The target was an S-protein homolog from Citrus, and the sequence used may be only one domain of it. The binder was an antibody Fv, a VH paired with a VL. All structures and binding effects described here were computed, not measured. Residues are numbered sequentially along each chain, not by an antibody scheme.

Target sequence: MSSGQEIRYFPGLRTTFDEYIINGINSSDKPLFIHCQSRDDDLGEHYLKAGEDFHWHFWVNFFRTTLFFCHMKWEDKETRFDVFTAGKEGKKCDKTGNVYWLVQESGFYLSDDKSSWSKQYDWP

Starting design: VH: QVQLQQPGAELVKPGASVKLSCKASGYTFTDYDIHWVKQRPGHGLEWIGEIATDSGDTNYNEKIQKKATLTADKSSSTAFMQLSSLTSEDSAVYYCARNADLGSLNVWGAGTTVTVSS VL: DILLTQSPAILSVSPGERVSFSCRASQSIDKSLHWYQQRTNGSPRLLIKYANLLQSGIPSRFSGSGSGTDFTLSINSVESEDIANYYCQQGYSQRLTFGSGTKLEIK

Backbone model:
Amino acid sequence: MSSGQEIRYFPGLRTTFDEYIINGINSSDKPLFIHCQSRDDDLGEHYLKAGEDFHWHFWVNFFRTTLFFCHMKWEDKETRFDVFTAGKEGKKCDKTGNVYWLVQESGFYLSDDKSSWSKQYDWP
Amino acid sequence: QVQLQQPGAELVKPGASVKLSCKASGYTFTDYDIHWVKQRPGHGLEWIGEIATDSGDTNYNEKIQKKATLTADKSSSTAFMQLSSLTSEDSAVYYCARNADLGSLNVWGAGTTVTVSS
Amino acid sequence: DILLTQSPAILSVSPGERVSFSCRASQSIDKSLHWYQQRTNGSPRLLIKYANLLQSGIPSRFSGSGSGTDFTLSINSVESEDIANYYCQQGYSQRLTFGSGTKLEIK
């Protein structure tokens, strides 16, 4: 059964994604700071409580330079990395149109369905 | 500076065609789509369609009668809209615009005023 | 297509007053709602993107709020240069739509 996939690449149509940054650090009441942006759009600074997410909807031109990156801080830990590129997250997540980043004390996990997670990075 | 340049005016006869240009400068043309928007005198904004400048793929507003054909020329960094079979209903200002990743139209041309008169 | 309903059609206020513009979407569009100003004989100008993000170069008296279906553009102290038509636009679906606009007049 292949129904339930919301976003597809179509000839002549713009492709859209929803991206989520999820604070999965459930062992602490300290918030996760995030600041996400692209070349053209600054999404602002956000403080996420445990279990909260910050998400946004955006367009990707085919095979394009669309890139979002985030600055993240939790307690004394700090990092910056790309949370969306067309060639990586775009390809991995194109069937669902959803890009989920789960932030945990152990690191950063990527999924397209919140069921199968792949660890991408550690906190430095 | 990012700019979209459009000619100011076009005068055409009913039944004729016109090809409107939108020349981009100050950025990599193939990184962004170009959108076209119609505004009749005293009316609001009506989205006509878009063209993916890297592939030439188009997406048109199917809720209105198709008058437009969108093309793009990478070598001149110019998008074009050809309007065909013109009537007085097509007299309007036609804007080109470039979108940002969040779906806003963040750069606009000055618009081309098309006047269809018999 | 996603219908955007703007109200009222005309706002008439005195300089220095606070004004609010309403835009309602026919379905949830999350925060994918953008606001434009168009002065007489001018091109539309992006003011607020993604419901509440102020575009660079736009005065801080402009602000936006909302999510889902109900959105508001506000000017906290109207100036004479703000006389214009204001349009909302959704970028949620693959087919963009605009609201019908609200004209701001200064008494």

The starting design sat across the target strands holding His55 to Trp59 and Leu67 to Phe68, and over the loops around Arg14 and Asp40 to Leu43. In the VH, Asp31 paired with target Arg39, Glu50 with target Arg14 and Arg98 with target Asp40, while Tyr32 lay against target Arg39 and Asp40. VH Asp101 bonded to target Ser38 and, through its backbone, to target Asp41 and Trp59, although its own negative charge lay near target Asp40 and Asp41. In the VL, Lys49 paired with target Asp41, Tyr50 lay on target Trp56, and the CDR-L3 backbone bonded to target His57 and Trp59. This design was the first baseline, and each round joined three substitutions.

Round one combined VH p.Asp33Asn/p.Arg98Glu with VL p.Tyr92Phe. Asp33 had only grazed target Arg14, Arg98 held its salt bridge to target Asp40, and Tyr92 rested on target His57 with a backbone hydrogen bond to it. The set was predicted to be deleterious, so the baseline stood. Phe92 kept both contacts of Tyr92 and Asn33 gained a hydrogen bond to target Tyr9, but Glu98 found no stable partner. The likeliest weakness was an acid replacing a base beside an acidic part of the target.

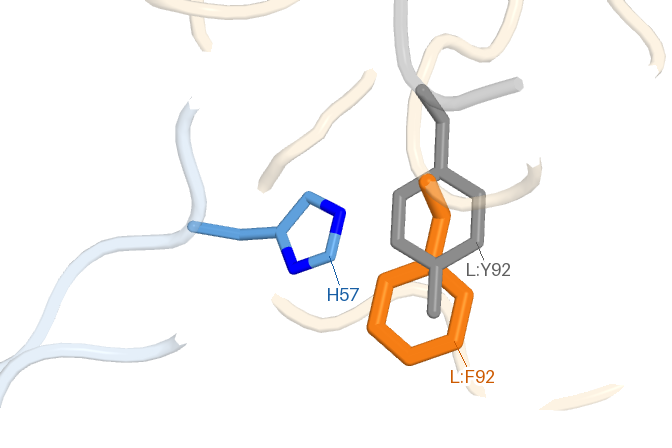
VL p.Tyr92Phe at target His57, with the old side chain in gray, the new one in orange and the target residue in blue. Dashes in these pictures mark polar contacts in a single prediction; the discussion ignores those that don't recur across predictions.

Round two tested VH p.Tyr32Val/p.Ala52Leu and VL p.Ser93Tyr. Tyr32 hydrogen-bonded to target Arg39 and Asp40 and covered both; Ala52 had no lasting contact, and Ser93 only brushed target Trp59. Predicted affinity decreased. Val32 kept a slight touch on target Arg39, while Leu52 and Tyr93 added nothing of note. A small, nonpolar valine probably could not replace tyrosine's polar and aromatic contacts.

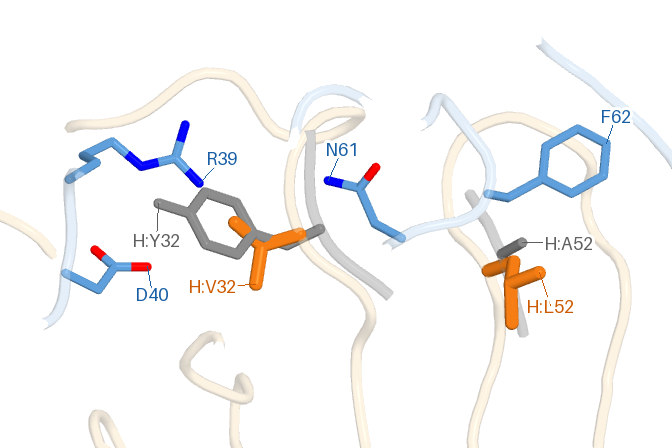
VH p.Tyr32Val/p.Ala52Leu, drawn with target Arg39, Asp40, Asn61 and Phe62.

In round three, VH p.Asn99Phe/p.Asp101Asn was joined by VL p.Ser93Asp. Asn99 had no lasting contact, Asp101 made the bonds described above while close to target Asp40 and Asp41, and Ser93 stayed at the margin of target Trp59. The result was a predicted gain, and all three substitutions entered the baseline. Phe99 now lay against target Arg14 and Trp59. Asn101 kept the backbone pairing with target Trp59 and added a side-chain hydrogen bond to that residue's backbone, while Asp93 was as peripheral as the serine. Removing a negative charge near target acids probably helped, as may have the new aromatic contact, but the round did not separate them.

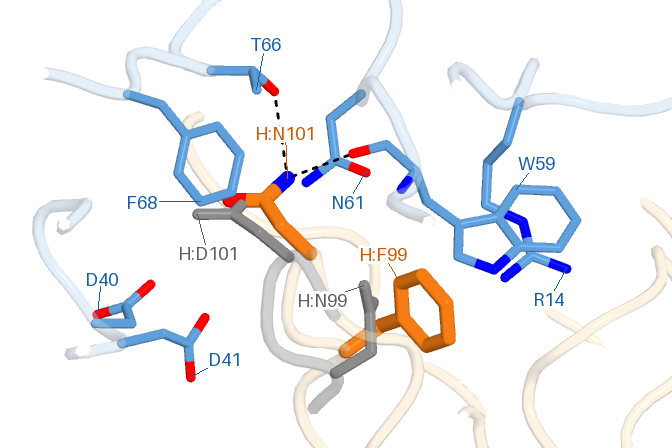
VH p.Asn99Phe/p.Asp101Asn, drawn with target Arg14, Asp40, Asp41, Trp59, Asn61, Thr66 and Phe68.

Round four took VH p.Phe99Tyr/p.Leu102Asn together with VL p.Tyr92Phe. Phe99 covered target Arg14 and Trp59, Leu102 lay on target Asp41 and Leu43, and Tyr92 held target His57. A large predicted loss followed. The binder shifted in the model: Tyr99 and Phe92 kept only light contact with target Trp59, Asn102 exchanged its packing for a hydrogen bond to target Asp41, and VL Tyr50 came off target Trp56. Replacing a greasy leucine with a polar side chain beside target Leu43 may have contributed.

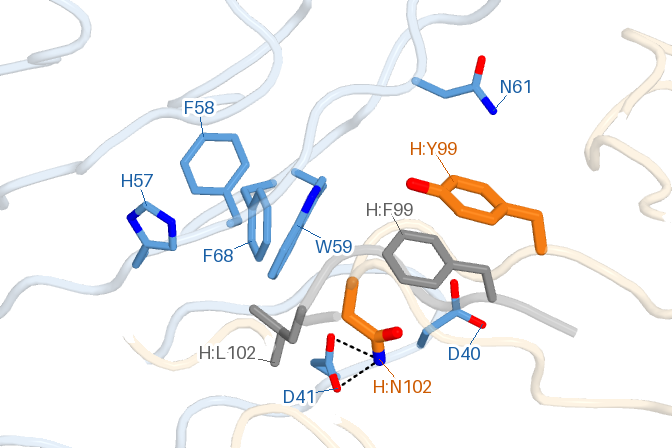
VH p.Phe99Tyr/p.Leu102Asn, drawn with target Asp40, Asp41, His57, Phe58, Trp59, Asn61 and Phe68.

Round five paired VH p.Asp57Asn with VL p.Gly91Ser/p.Asp93Pro. Asp57 leaned on target Leu13, Gly91 gave a backbone hydrogen bond to target Trp59, and Asp93 only skirted that tryptophan. The combination was inferior by the score. Asn57 scarcely reached target Leu13, Ser91 kept the backbone bond, and Pro93 remained marginal, but neighboring VL Tyr92 lost its backbone bond to target His57. That lost bond fits the result, though no one substitution can be blamed.

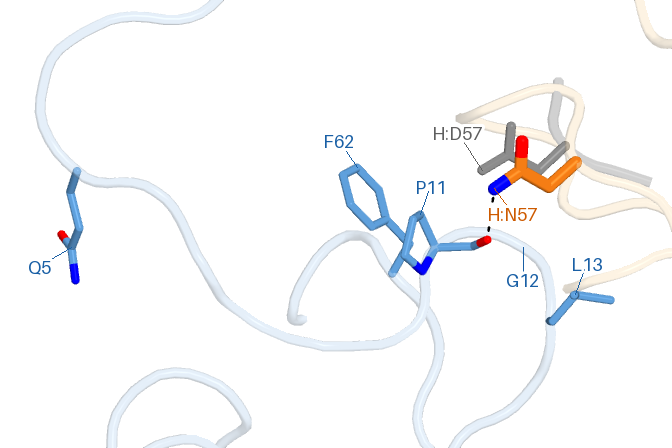
VH p.Asp57Asn, drawn with target Gln5, Pro11, Gly12, Leu13 and Phe62.

In round six the substitutions were VH p.Tyr32Met and VL p.Ser32Asn/p.Gly91Ile. VH Tyr32 bonded to and covered target Asp40, VL Ser32 grazed target His57, and VL Gly91 kept its backbone bond to target Trp59. Predicted affinity decreased sharply. Asn32 and Ile91 settled against target His57 and Trp59 respectively, but Met32 nearly lost target Asp40, and the backbone bonds of VL residues 91 and 92 disappeared. Methionine cannot form tyrosine's side-chain hydrogen bond, a probable part of the cost.

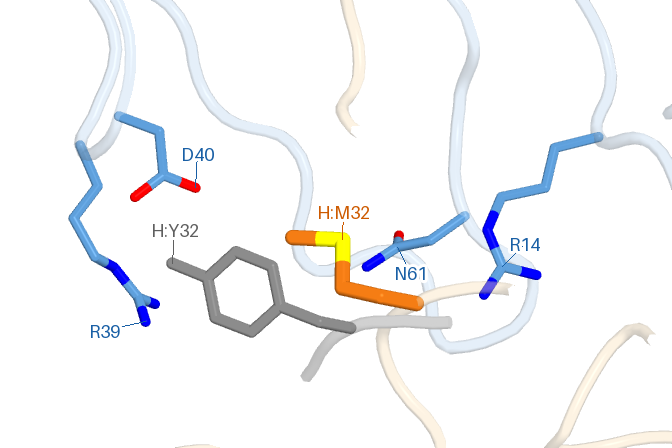
VH p.Tyr32Met, drawn with target Arg14, Arg39, Asp40 and Asn61.

Round seven stayed within the VH: p.Ser55Thr/p.Phe99Trp/p.Leu102Glu. Ser55 had no lasting contact, Phe99 covered target Arg14 and Trp59, and Leu102 lay on target Asp41 and Leu43. The set was predicted to be strongly deleterious, and the complex was not modelled reliably enough to read new contacts. Glutamate at 102 would put a negative charge near target Asp41, a plausible source of repulsion.

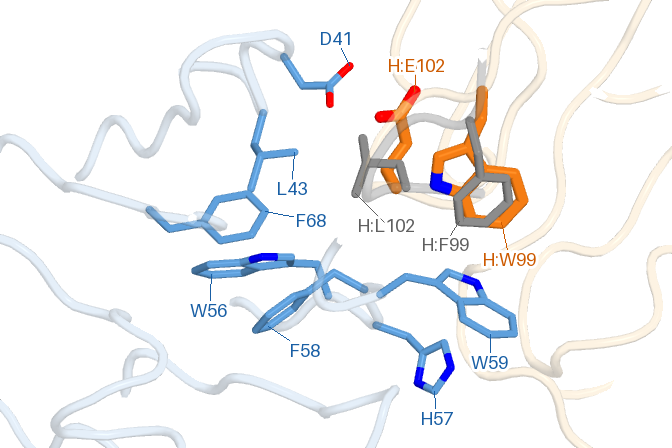
VH p.Phe99Trp/p.Leu102Glu, drawn with target Asp41, Leu43, Trp56, His57, Phe58, Trp59 and Phe68.

Round eight brought VH p.Thr30Trp/p.Asp33Tyr and VL p.Ser32Asn. Thr30 reached target Arg64 through its backbone, Asp33 formed a salt bridge with the same arginine, and Ser32 grazed target His57. By the score, the set was inferior to the baseline. Trp30 and Tyr33 made only glancing contacts, with target Phe63 and with target Asn61 and Phe62, and Asn32 added little. VH Glu50 and Phe99 also lost target Arg14. Giving up the acid at 33 probably weakened the hold on this basic patch.

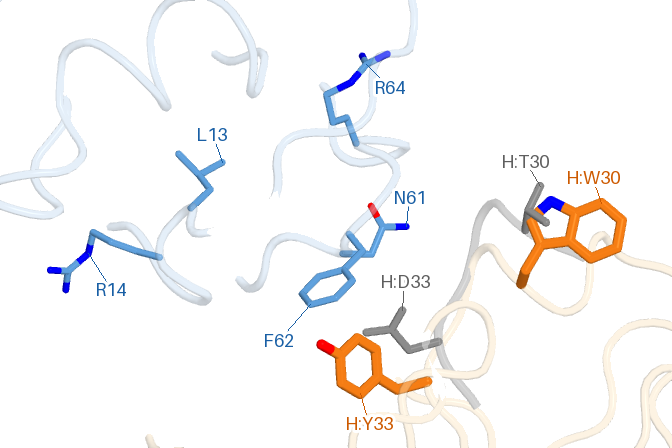
VH p.Thr30Trp/p.Asp33Tyr, drawn with target Leu13, Arg14, Asn61, Phe62 and Arg64.

Round nine consisted of VH p.Tyr32His/p.Phe99Trp/p.Asn101Gly. Tyr32 held target Asp40, Phe99 covered target Arg14 and Trp59, and Asn101 bonded to the backbone of target Trp59 through both its own backbone and its side chain. A large predicted loss resulted. Trp99 preserved the contacts of Phe99, but His32 scarcely met target Asp40 and Gly101 kept only the backbone pairing. Glycine has no side chain to supply the missing bond, which likely mattered.

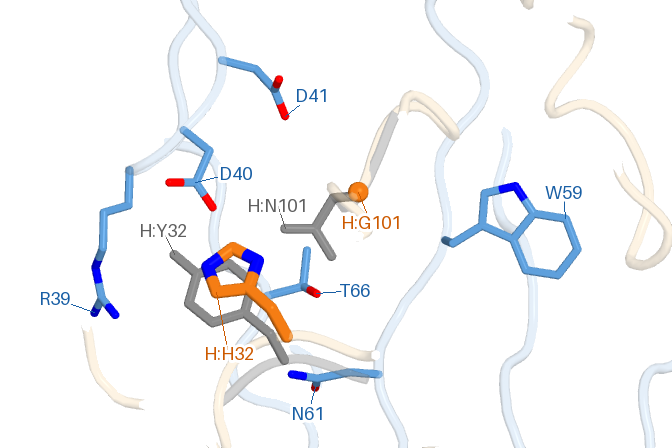
VH p.Tyr32His/p.Asn101Gly, drawn with target Arg39, Asp40, Asp41, Trp59, Asn61 and Thr66.

Round ten introduced VH p.Glu50Lys/p.Ser55Phe/p.Leu102Trp. Glu50 paired with target Arg14 and touched target Leu13, Ser55 was free of the target, and Leu102 lay on target Asp41 and Leu43. Predicted affinity decreased. Trp102 spread over target Trp56, Phe58 and Phe68 as well, and Phe55 met target Pro11, yet the binder shifted, Lys50 lost its contacts, and VH Asp31 and Tyr32 lost theirs with target Arg39 and Asp40. Lysine facing an arginine was a likely liability that the added aromatic surface did not offset.

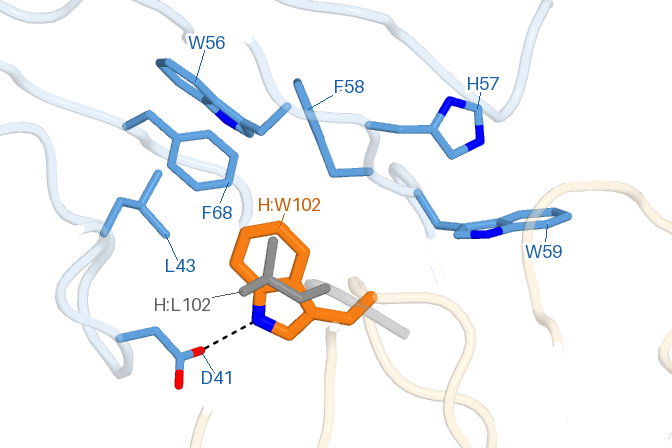
VH p.Leu102Trp, drawn with target Asp41, Leu43, Trp56, His57, Phe58, Trp59 and Phe68.

Round eleven joined VH p.Asp31His to VL p.Tyr92Asn/p.Gln94Gly. Asp31 had a salt bridge to target Arg39 and a backbone bond to target Asn61, Tyr92 held target His57, and Gln94 lay on target Trp59. The set was predicted to be beneficial, and all three substitutions joined the baseline. His31 kept only the backbone bond, Asn92 and Gly94 touched the target lightly, and the binder shifted. Because contacts were mostly lost, including the VL Gly91 bond to target Trp59, the listed interactions do not explain the gain.

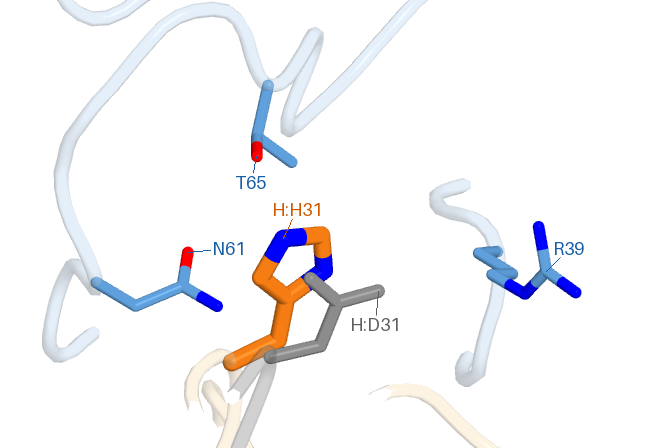
VH p.Asp31His, drawn with target Arg39, Asn61 and Thr65.

Round twelve used VH p.Tyr32Trp/p.Asp33Val/p.Ala52Gly. Tyr32 held target Asp40, Asp33 now paired with target Arg14, and Ala52 grazed target Leu13 and Arg14. The outcome was a predicted loss. Trp32 made little of target Asp40, Val33 turned to target Tyr9, and Gly52 contributed almost nothing, while VH His31 gained contact with target Thr65. Valine has no charge with which to hold target Arg14, a probable cause.

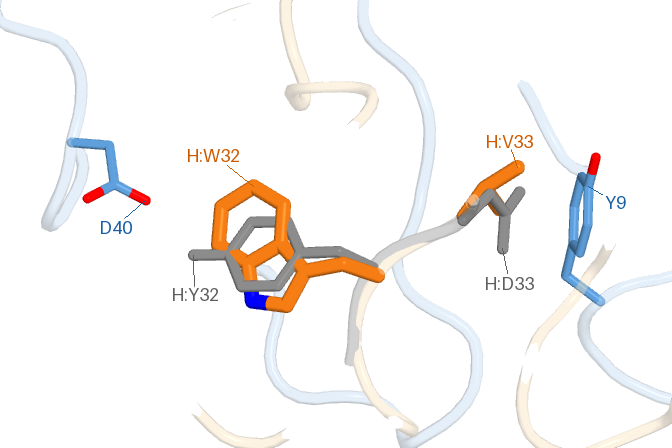
VH p.Tyr32Trp/p.Asp33Val, with the old binder laid onto the new pose, drawn with target Tyr9 and Asp40.

Round thirteen set VH p.Tyr32Asn/p.Phe99Ile beside VL p.Tyr50Lys. VH Tyr32 held target Asp40, VH Phe99 lay on target Trp59, and VL Tyr50 covered target Trp56 while its side chain bonded to the backbone of target His57. The set was far inferior by the score, and its modelled placement was too uncertain to assign contacts. Removing three aromatic side chains from an aromatic-rich site was probably costly.

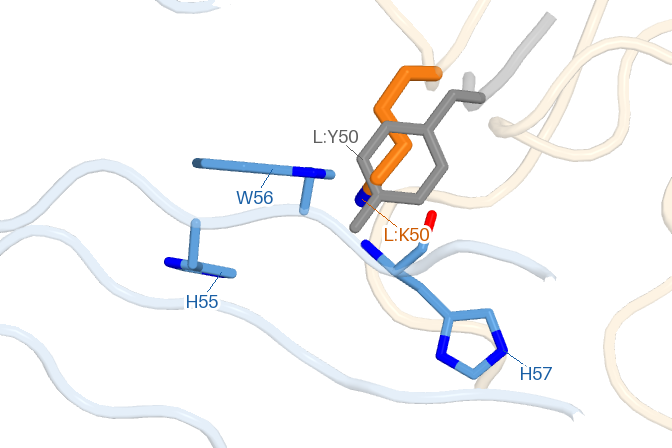
VL p.Tyr50Lys, drawn with target His55, Trp56 and His57.

Round fourteen combined VH p.Asp54Tyr/p.Phe99Tyr with VL p.Asn92Ile. Asp54 paired with target Arg14, Phe99 lay on target Trp59, and Asn92 grazed target His57 and Trp59. Predicted affinity again decreased by a large margin, with no dependable model of the new contacts. Tyrosine at 54 lacks the charge that had paired with target Arg14, which may account for part of the loss.

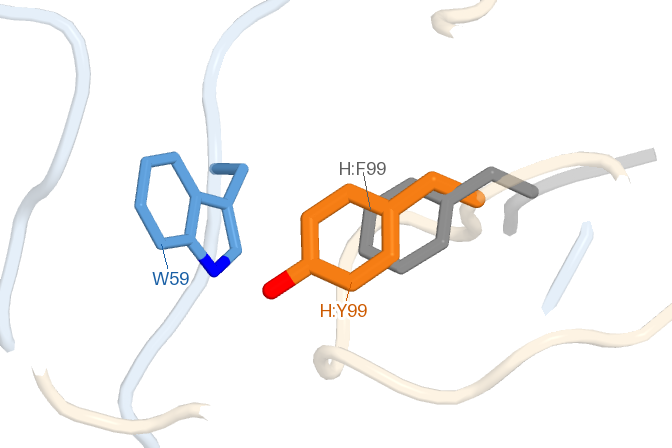
VH p.Phe99Tyr, drawn with target Trp59.

The best design overall was therefore the round-eleven baseline, whose predicted affinity was far above that of the starting design. It carried VH p.Asp31His/p.Asn99Phe/p.Asp101Asn and VL p.Tyr92Asn/p.Ser93Asp/p.Gln94Gly.

Final design: VH: QVQLQQPGAELVKPGASVKLSCKASGYTFTHYDIHWVKQRPGHGLEWIGEIATDSGDTNYNEKIQKKATLTADKSSSTAFMQLSSLTSEDSAVYYCARFANLGSLNVWGAGTTVTVSS VL: DILLTQSPAILSVSPGERVSFSCRASQSIDKSLHWYQQRTNGSPRLLIKYANLLQSGIPSRFSGSGSGTDFTLSINSVESEDIANYYCQQGNDGRLTFGSGTKLEIK

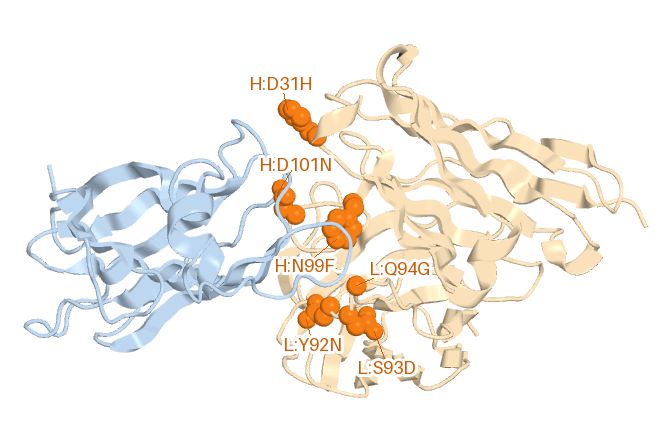
The whole final complex, with the target in pale blue, the binder in pale orange and the side chains that differ from the start as orange spheres.

The predictions favor a binder that matches charge on two sides of this site and places aromatic and greasy side chains between them. Near target Arg14, they favor acids at VH 33 and 54; Glu50 is also best kept, though in the final model it mainly touched target Leu13. Near target Asp40 and Asp41, they favor Tyr at VH 32, where Val, Met, His, Trp and Asn all appeared in losing sets, and Lys at VL 49, which was never varied. Added acids are best avoided here, as the sets with VH Glu98 and Glu102 suggest.

Against target Trp59, Phe suited VH 99 better than Tyr, Trp or Ile in the sets tried, and Asn at VH 101 offered a side-chain bond without the charge of Asp. Leu at VH 102 reached target Leu43, and larger or more polar replacements did not improve on it. Tyr at VL 50 covered target Trp56. CDR-L3 is less clear: Asn92, Asp93 and Gly94 arrived in winning sets without strong contacts of their own. Since substitutions were always made in threes, these preferences are inferences about positions, not isolated effects.